Mutational analysis of a minibinder against an Acinetobacter replication protein

The target was a replication protein from Acinetobacter, or possibly one domain of it.

Target sequence: MSKTNKNNHLLVSGDYPLIASPTLAKAFGVAAANFLQKLHYFLENNEGKTFNGKKYWFHSYEQWQSTLGVYSISTIKRIVAKLKRAGILVIEKLAQNKWLCLCTLMS

Starting binder sequence: DETAEILTRISNALLDLDVNLDLNAIVISKATGIPLSELWRAADRVMSALEAEYDKILAEYERRKAAEEGGEGSQ

The predicted pose of the binder on its target:
């Protein structure tokens, strides 16, 4: 975050807007699209952990809830389950935590 | 498969409902003073019941599809 950047395009100053790809929103719903965009952001902007050639990111469900703001932990769990079933997410238990990898959007 | 497509649409609709309950709970909590955590727990109970019914339907579909692949000569 730039300290001098004025958010001229933001309706509510200081917010972190939820972003949804229209393609993902049509395929999985807006909330799942919001989740995937956040996961992608964290994967692109942090080291994460690499296992078997794939990059993983970890948040607890409480951290996911705080980041997304408007979805309950229960709804986030259902989003994750749906995306795992669809083959979009891979979940690995690494060092006692559940780590998430974006797996399938490459084709 | 048309049945699989319909099941996918129902799953999407259930997640949409889940999201709508969360968002309306925020508005209701602000208007009434009921703690948001209580309203979200109530929403979770409703969604869990709906998921249980969906899971039964999905399991029956998957059993039927597996039987079709495995039992062709039984008639």
């Amino acid at each position: 975050m730039s300290k001098t950047n004025k958010n001229n395009h933001l309706l509510v100053s200081g917010d972190y807007p939820l972003i949804a790809s229209p393609t993902l929103a049509k395929a999985f719903g807006v909330a799942a699209a919001n989740f995937l965009q956040k996961l992608h952001y964290f994967l692109e902007n942090n080291e994460g952990k690499t296992f078997n050639g794939k990059k993983y990111w970890f948040h607890s469900y409480e951290q996911w809830q705080s980041t997304l703001g408007v979805y309950s932990i229960s709804t986030i769990k259902r989003i994750v389950a749906k995306l795992k079933r669809a083959g979009i997410l891979v979940i690995e238990k690494l060092a006692q935590n559940k780590w998430l990898c974006l797996c399938t959007l490459m084709s | 498969d048309e049945t699989a497509e319909i099941l996918t649409r129902i799953s999407n609709a259930l997640l949409d409902l889940d999201v709508n309950l969360d968002l309306n709970a925020i508005v209701i909590s602000k208007a009434t003073g009921i703690p948001l955590s209580e309203l979200w727990r109530a929403a979770d109970r409703v969604m869990s019941a709906l998921e249980a019914e969906y899971d039964k339907i999905l399991a029956e579909y998957e059993r039927r599809k597996a039987a079709e692949e495995g039992g062709e000569g039984s008639q």

All structures and effects on binding described here were computed, and none was measured in the laboratory.

The first variant changed binder methionine 47 to valine and leucine 58 to isoleucine, both in helix 2. Met47 had packed against target Arg78, while Leu58 had no stable contact. The variant was a better predicted binder and became the working design. Val47 still lay against Arg78, and Ile58 stayed off the target. Binder Asp18 gained packing on Arg78, and binder Asp44 lost its hydrogen bond to target Ser74. These shifts did not clearly explain the gain.

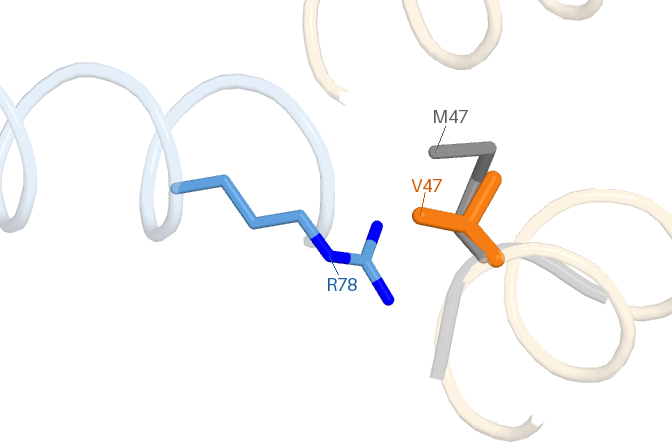
Methionine 47 to valine beside target Arg78, with the old side chain in gray, the new one in orange and the target's residues in blue. The close-ups each come from a single predicted structure, whose polar contacts are dashed; the text goes by what most predictions agree on, which may be fewer bonds.

Binder aspartate 22 to phenylalanine, in helix 1, was paired with tryptophan 40 to arginine, in helix 2. Asp22 had hydrogen-bonded to target Ser72 and Thr75, and Trp40 had covered target Gln65 and the loop residues Val70, Tyr71 and Ser72. Predicted affinity was far lower, and the pair was discarded. No reliable complex emerged. Phenylalanine cannot make the aspartate's hydrogen bonds, and arginine brings charge to a partly hydrophobic patch, so either could have been responsible.

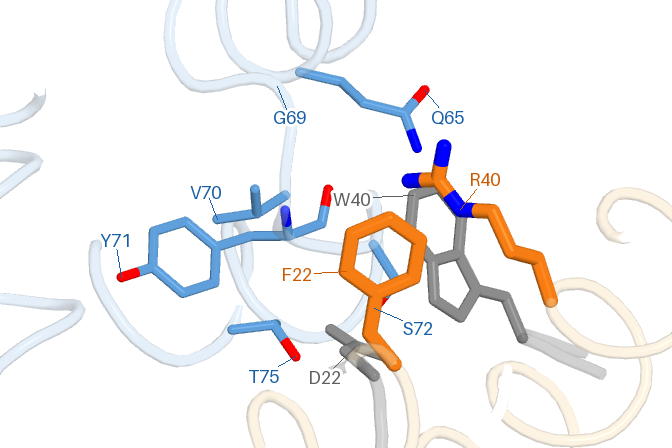
Tryptophan 40 to arginine and aspartate 22 to phenylalanine, with target Gln65, Val70, Tyr71, Ser72 and Thr75.

The next variant combined binder serine 11 to aspartate, isoleucine 26 to leucine and tryptophan 40 to leucine. Ser11 had no lasting contact, whereas Ile26 and Trp40 both rested on the target loop at Val70. It scored far below the working design and was dropped. Its placement on the target was uncertain. Reshaping two neighbors of Val70 at once may have spoiled the fit in this background.

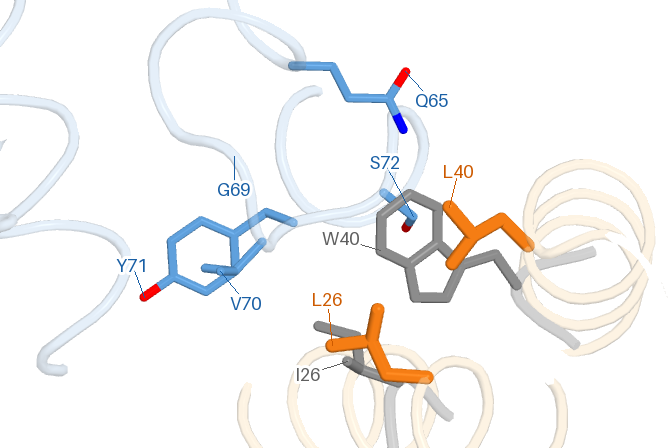
Tryptophan 40 to leucine and isoleucine 26 to leucine, with target Gln65, Val70, Tyr71 and Ser72.

Binder leucine 15 to aspartate, aspartate 18 to alanine and serine 48 to aspartate were introduced together. Leu15 had packed on target Ile79 and Lys82, Asp18 had hydrogen-bonded to target Thr75 and formed a salt bridge with Arg78, and Ser48 had hydrogen-bonded to Arg78. The modelled interface improved, and all three were kept. Asp15 lay against Lys82, Ala18 only grazed Thr75 and Arg78, and Asp48 formed its own salt bridge with Arg78. Binder Asp44 regained its bond to target Ser74, while binder Asn12 lost one to Lys82. The redistributed negative charge probably suited this basic target helix.

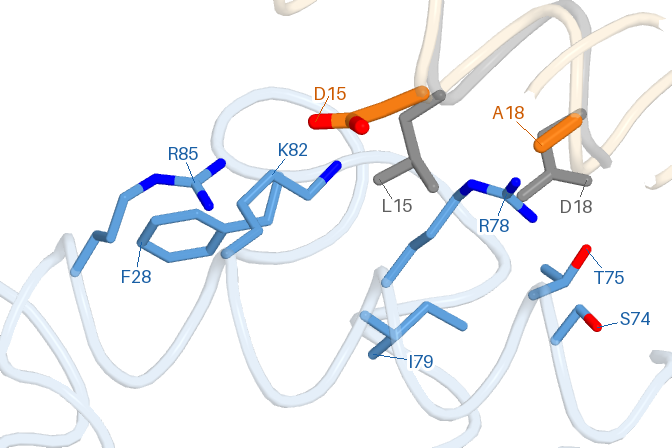
Leucine 15 to aspartate and aspartate 18 to alanine, with target Thr75, Arg78, Ile79 and Lys82.

Another variant changed binder tryptophan 40 to glutamine and valine 47 to methionine. Trp40 had spanned target Gln65, Val70, Tyr71 and Ser72, and Val47 had touched target Arg78. This was a much poorer predicted binder and was not retained. Gln40 reached only Ser72, Met47 packed on Arg78, and binder Asp44 no longer packed on target Ser74. Losing hydrophobic cover over the loop was a likely cause, although the methionine may have contributed.

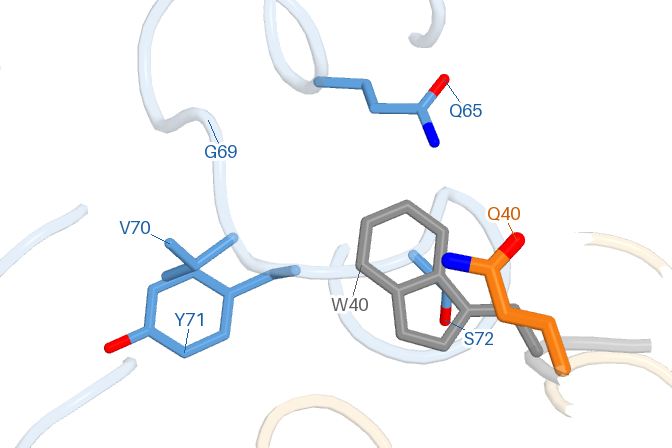
Tryptophan 40 to glutamine, with target Gln65, Val70, Tyr71 and Ser72.

Binder serine 11 to aspartate and tryptophan 40 to leucine were then combined with alanine 49 to valine. Ser11 had just brushed target Arg85, Trp40 still covered the loop, and Ala49 lay off the interface. Predicted affinity was higher, and this became the working design. Asp11 formed a salt bridge and a backbone hydrogen bond with target Arg78. Leu40 held target Tyr71 and Ser72, and Val49 made no stable contact. Binder Leu14 and Asp15 both gained packing on Arg78, and Asp15 also formed a salt bridge with it. Binder Val19 lost contact with target Ala31 and Tyr71, and binder Leu23 with target Val70.

Fuller engagement of Arg78 plausibly outweighed these losses. Since Asp11 and Leu40 were accepted here, their earlier setback probably reflected Leu26 or the other differences in sequence.

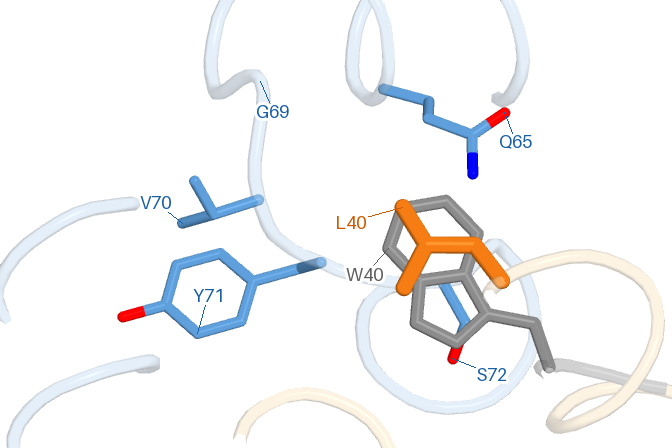
Tryptophan 40 to leucine, with target Gln65, Val70, Tyr71 and Ser72.

The following variant carried binder aspartate 11 to tyrosine, aspartate 22 to tyrosine and valine 47 to alanine. Asp11 had paired with target Arg78, Asp22 had bonded to target Ser72 and Thr75 while packing on Tyr71, and Val47 now rested on target Ser74. The modelled interface deteriorated sharply, and the mutations were rejected. The binder had no dependable position, perhaps because bulky, neutral rings replaced carboxylates at two polar anchor points.

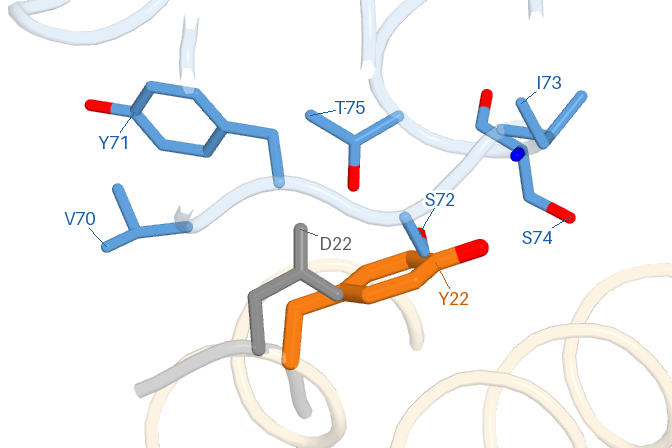
Aspartate 22 to tyrosine, laid onto the earlier design's pose, with target Tyr71, Ser72 and Thr75.

Binder alanine 18 to proline, aspartate 22 to glutamine and leucine 36 to threonine came next. Ala18 had packed on target Thr75 and made a backbone hydrogen bond with it, Asp22 had bonded to target Ser72 and Thr75, and Leu36 had touched target Val70. The variant was set aside after scoring far below the working design. No trustworthy pose was obtained. Proline may have distorted helix 1, glutamine is longer than aspartate and uncharged, and threonine offers Val70 less hydrophobic surface.

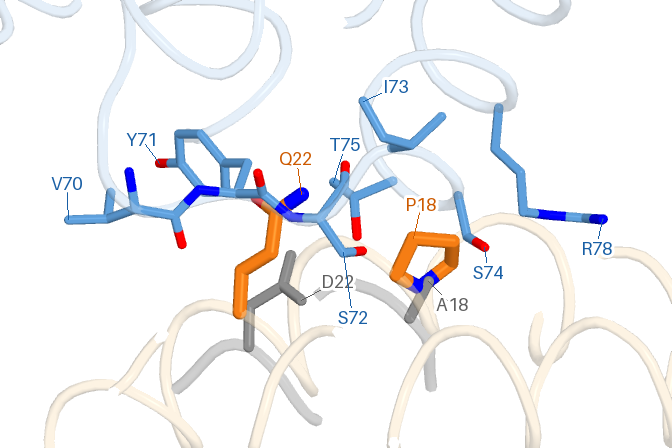
Aspartate 22 to glutamine and alanine 18 to proline, laid onto the earlier design's pose, with target Tyr71, Ser72, Thr75 and Arg78.

Binder alanine 18 to valine and valine 47 to isoleucine enlarged the side chains resting on target Thr75 and Ser74, respectively. Predicted affinity was lower, and neither was kept. Val18 retained the Thr75 contacts and also reached target Ser74 and Arg78, while Ile47 stayed on Ser74. Binder Asp11 gained a salt bridge with target Arg85, but binder Asp15 lost its packing on Arg78. The extra bulk may have crowded the target helix.

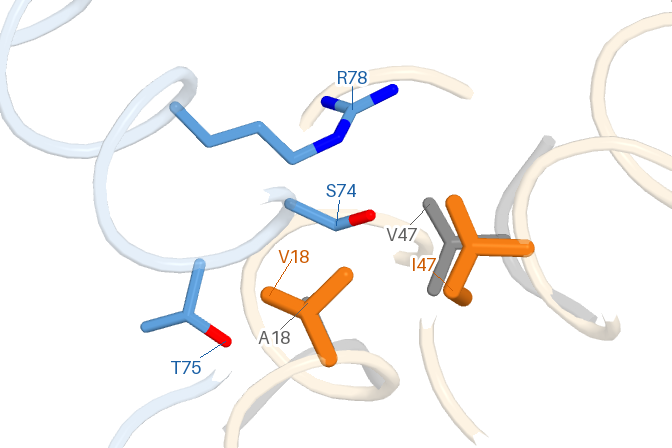
Alanine 18 to valine and valine 47 to isoleucine, with target Ser74, Thr75 and Arg78.

A further variant changed binder leucine 14 to histidine, aspartate 15 to proline and aspartate 48 to serine. Leu14 and Asp15 had both engaged target Arg78, whereas Asp48 by now only skimmed target Ser74. It was a far poorer predicted binder and was abandoned. The complex could not be modelled with confidence. Proline removed a salt-bridge partner for Arg78 and probably disturbed helix 1, though the other mutations may also have mattered.

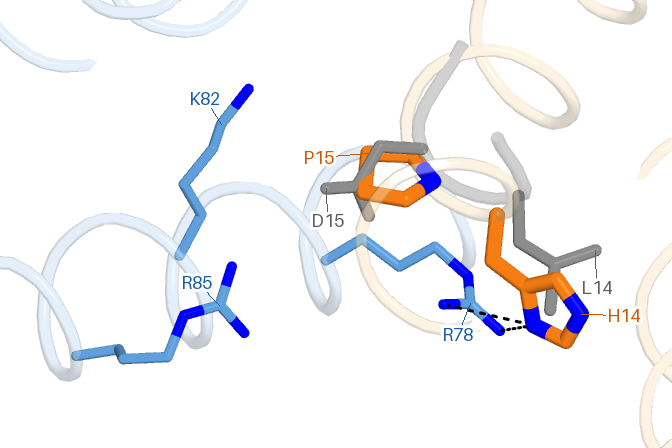
Aspartate 15 to proline and leucine 14 to histidine, with target Arg78, Lys82 and Arg85.

In binder helix 2, alanine 43 to valine accompanied aspartate 44 to asparagine and glutamate 51 to glutamine. Ala43 had no stable contact. Asp44 had packed on target Ile73 and bonded to the backbone of Ile73 and Ser74 and to the Ser74 side chain, and Glu51 had formed a salt bridge with target Arg78. The modelled interface deteriorated greatly, so the working design stood.

Val43 touched target Ser72, Asn44 kept only the Ser74 bonds, and Gln51 made just a hydrogen bond to Arg78. Binder Asp11 and Asp15 gained salt bridges with target Arg85 and Lys82, respectively, but Asp15 lost packing on Arg78 and binder Leu40 lost it on target Tyr71. Neutralizing the acids was a plausible cause, as was crowding by Val43.

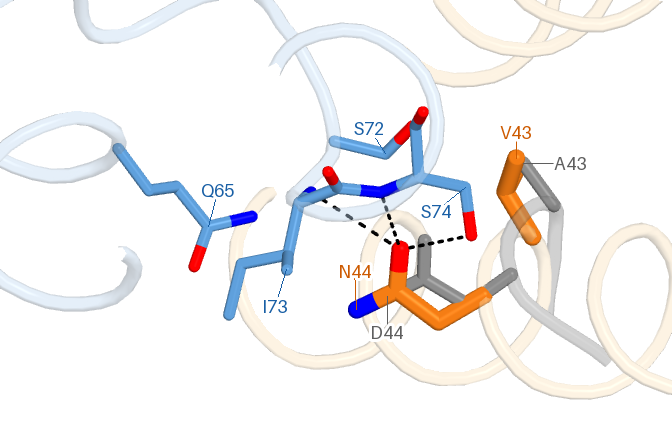
Aspartate 44 to asparagine and alanine 43 to valine, with target Ser72, Ile73 and Ser74.

Binder aspartate 22 to glycine, isoleucine 26 to glutamate and leucine 36 to valine were tested together. Asp22 had bonded to target Ser72 and Thr75, and the other two had packed on target Val70. Predicted affinity was much lower, and the set was discarded. No credible binding mode was found. Glycine removed the bonding side chain, while a charged and a shorter residue probably made poor partners for Val70.

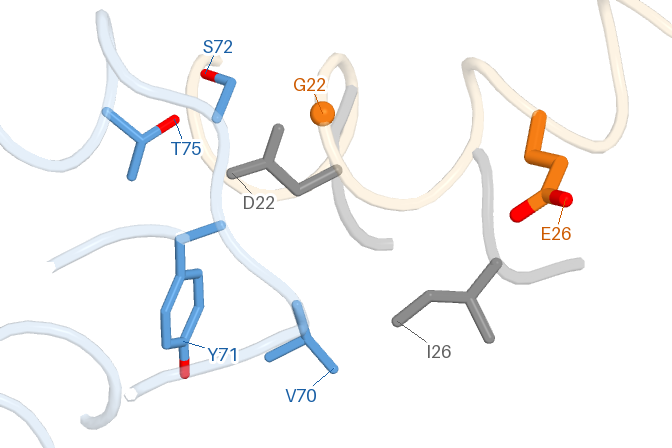
Aspartate 22 to glycine and isoleucine 26 to glutamate, with target Val70, Tyr71, Ser72 and Thr75.

The next pair was binder asparagine 20 to isoleucine and valine 47 to asparagine. Asn20 had no lasting contact, and Val47 had lain against target Ser74. The variant scored below the working design and was not adopted. Asn47 still packed on Ser74 and Ile20 stayed off the target, so the contacts left the decline unexplained.

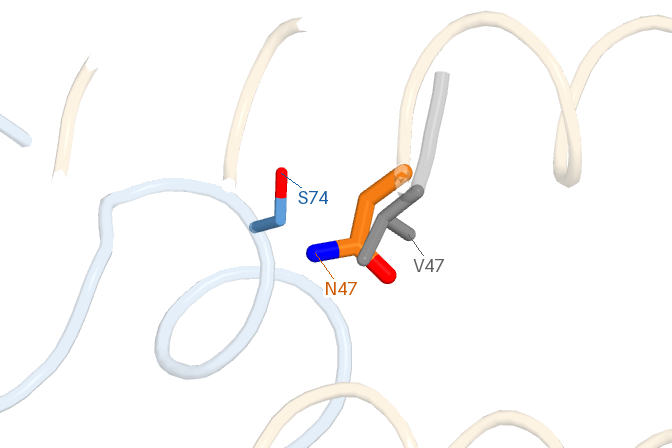
Valine 47 to asparagine, with target Ser74.

Another variant combined binder leucine 14 to isoleucine, leucine 40 to isoleucine and aspartate 48 to glutamate. Leu14 had packed on target Arg78, Leu40 had packed on target Tyr71 and Ser72, and Asp48 had scarcely met target Ser74. Predicted affinity was far lower, and none was carried forward. The model gave no reliable arrangement. Because each mutation preserved chemical character, side-chain shape may have mattered, including isoleucine's branching close to the helical backbone.

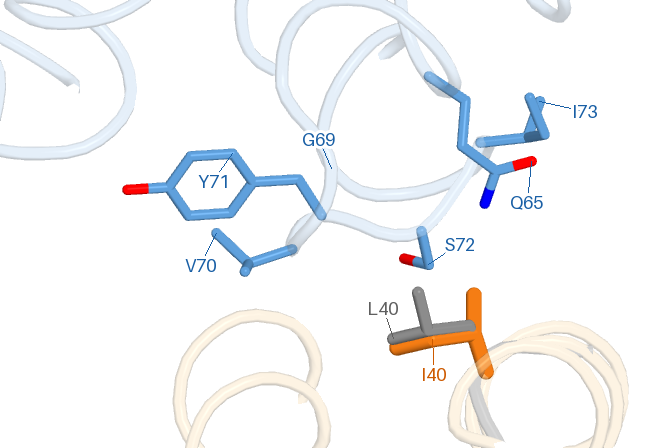
Leucine 40 to isoleucine, laid onto the earlier design's pose, with target Val70, Tyr71 and Ser72.

Binder aspartate 11 to serine, aspartate 15 to glutamate and valine 47 to methionine followed. Both aspartates had formed salt bridges with target Arg78, and Val47 had touched target Ser74. The result was a much poorer predicted binder, and it was rejected. Its pose was uncertain. Removing one carboxylate and extending the other may have upset the pairing with Arg78, and the longer methionine may have fitted badly.

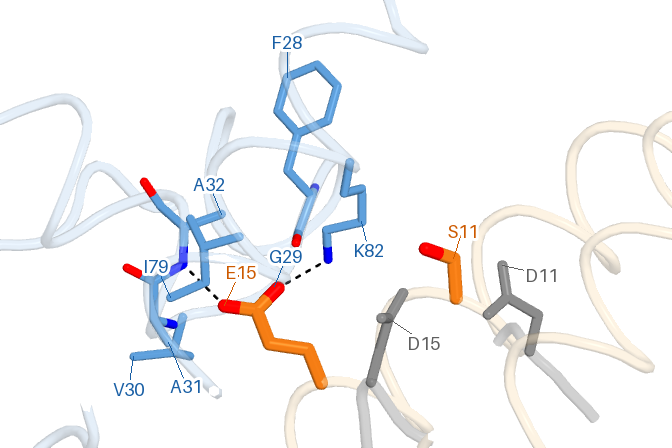
Aspartate 15 to glutamate and aspartate 11 to serine, with target Phe28, Ala31, Ile79 and Lys82.

Binder isoleucine 6 to leucine was paired with valine 47 to asparagine. Ile6 had no stable contact, and Val47 had rested on target Ser74. Predicted affinity was essentially unchanged, and the working design was retained. Leu6 stayed off the target, Asn47 packed on Ser74, and binder Asp11 gained a salt bridge with target Arg85. Asparagine thus seemed tolerable at 47, which pointed to Ile20 in the earlier decline, unless Leu6 compensated here.

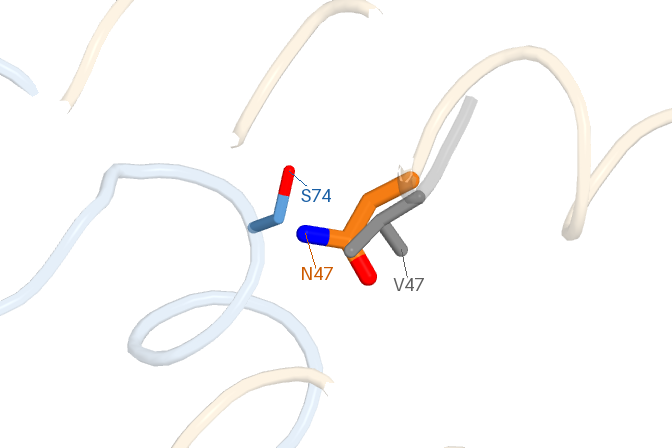
Valine 47 to asparagine, with target Ser74.

The best design came from the sixth variant and differed from the start by Asp11, Asp15, Ala18, Leu40, Val47, Asp48, Val49 and Ile58. It was a far better predicted binder than the starting design, with a confidently modelled interface.

Final binder sequence: DETAEILTRIDNALDDLAVNLDLNAIVISKATGIPLSELLRAADRVVDVLEAEYDKIIAEYERRKAAEEGGEGSQ

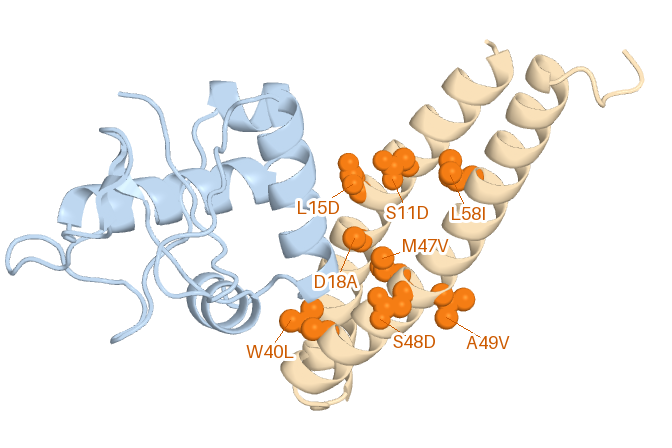
The whole final complex, with the target in pale blue, the binder in pale orange and the side chains that differ from the start as orange spheres.

Because mutations always came in groups, the preferences of individual positions remained inferences. The predictions favored surrounding target Arg78 with acids, at binder Asp11, Asp15 and Glu51, supported by packing from Leu14. They also favored short carboxylates at binder positions 22 and 44, bonding to the backbone and hydroxyl groups of target Ser72 through Thr75. Hydrophobic residues suited the target loop, with binder Ile26 and Leu36 on Val70 and binder Leu40 on Tyr71 and Ser72. Compact side chains suited binder position 18, where alanine met target Thr75, and position 47, where valine or asparagine met target Ser74.

The predictions disfavored variants that replaced binder Asp22, neutralized Asp44 and Glu51, put proline in helix 1, or enlarged positions 18 and 47. Variants with polar residues at 26, 36 or 40 also fared badly, and even conservative swaps at the packing positions were not reliably tolerated.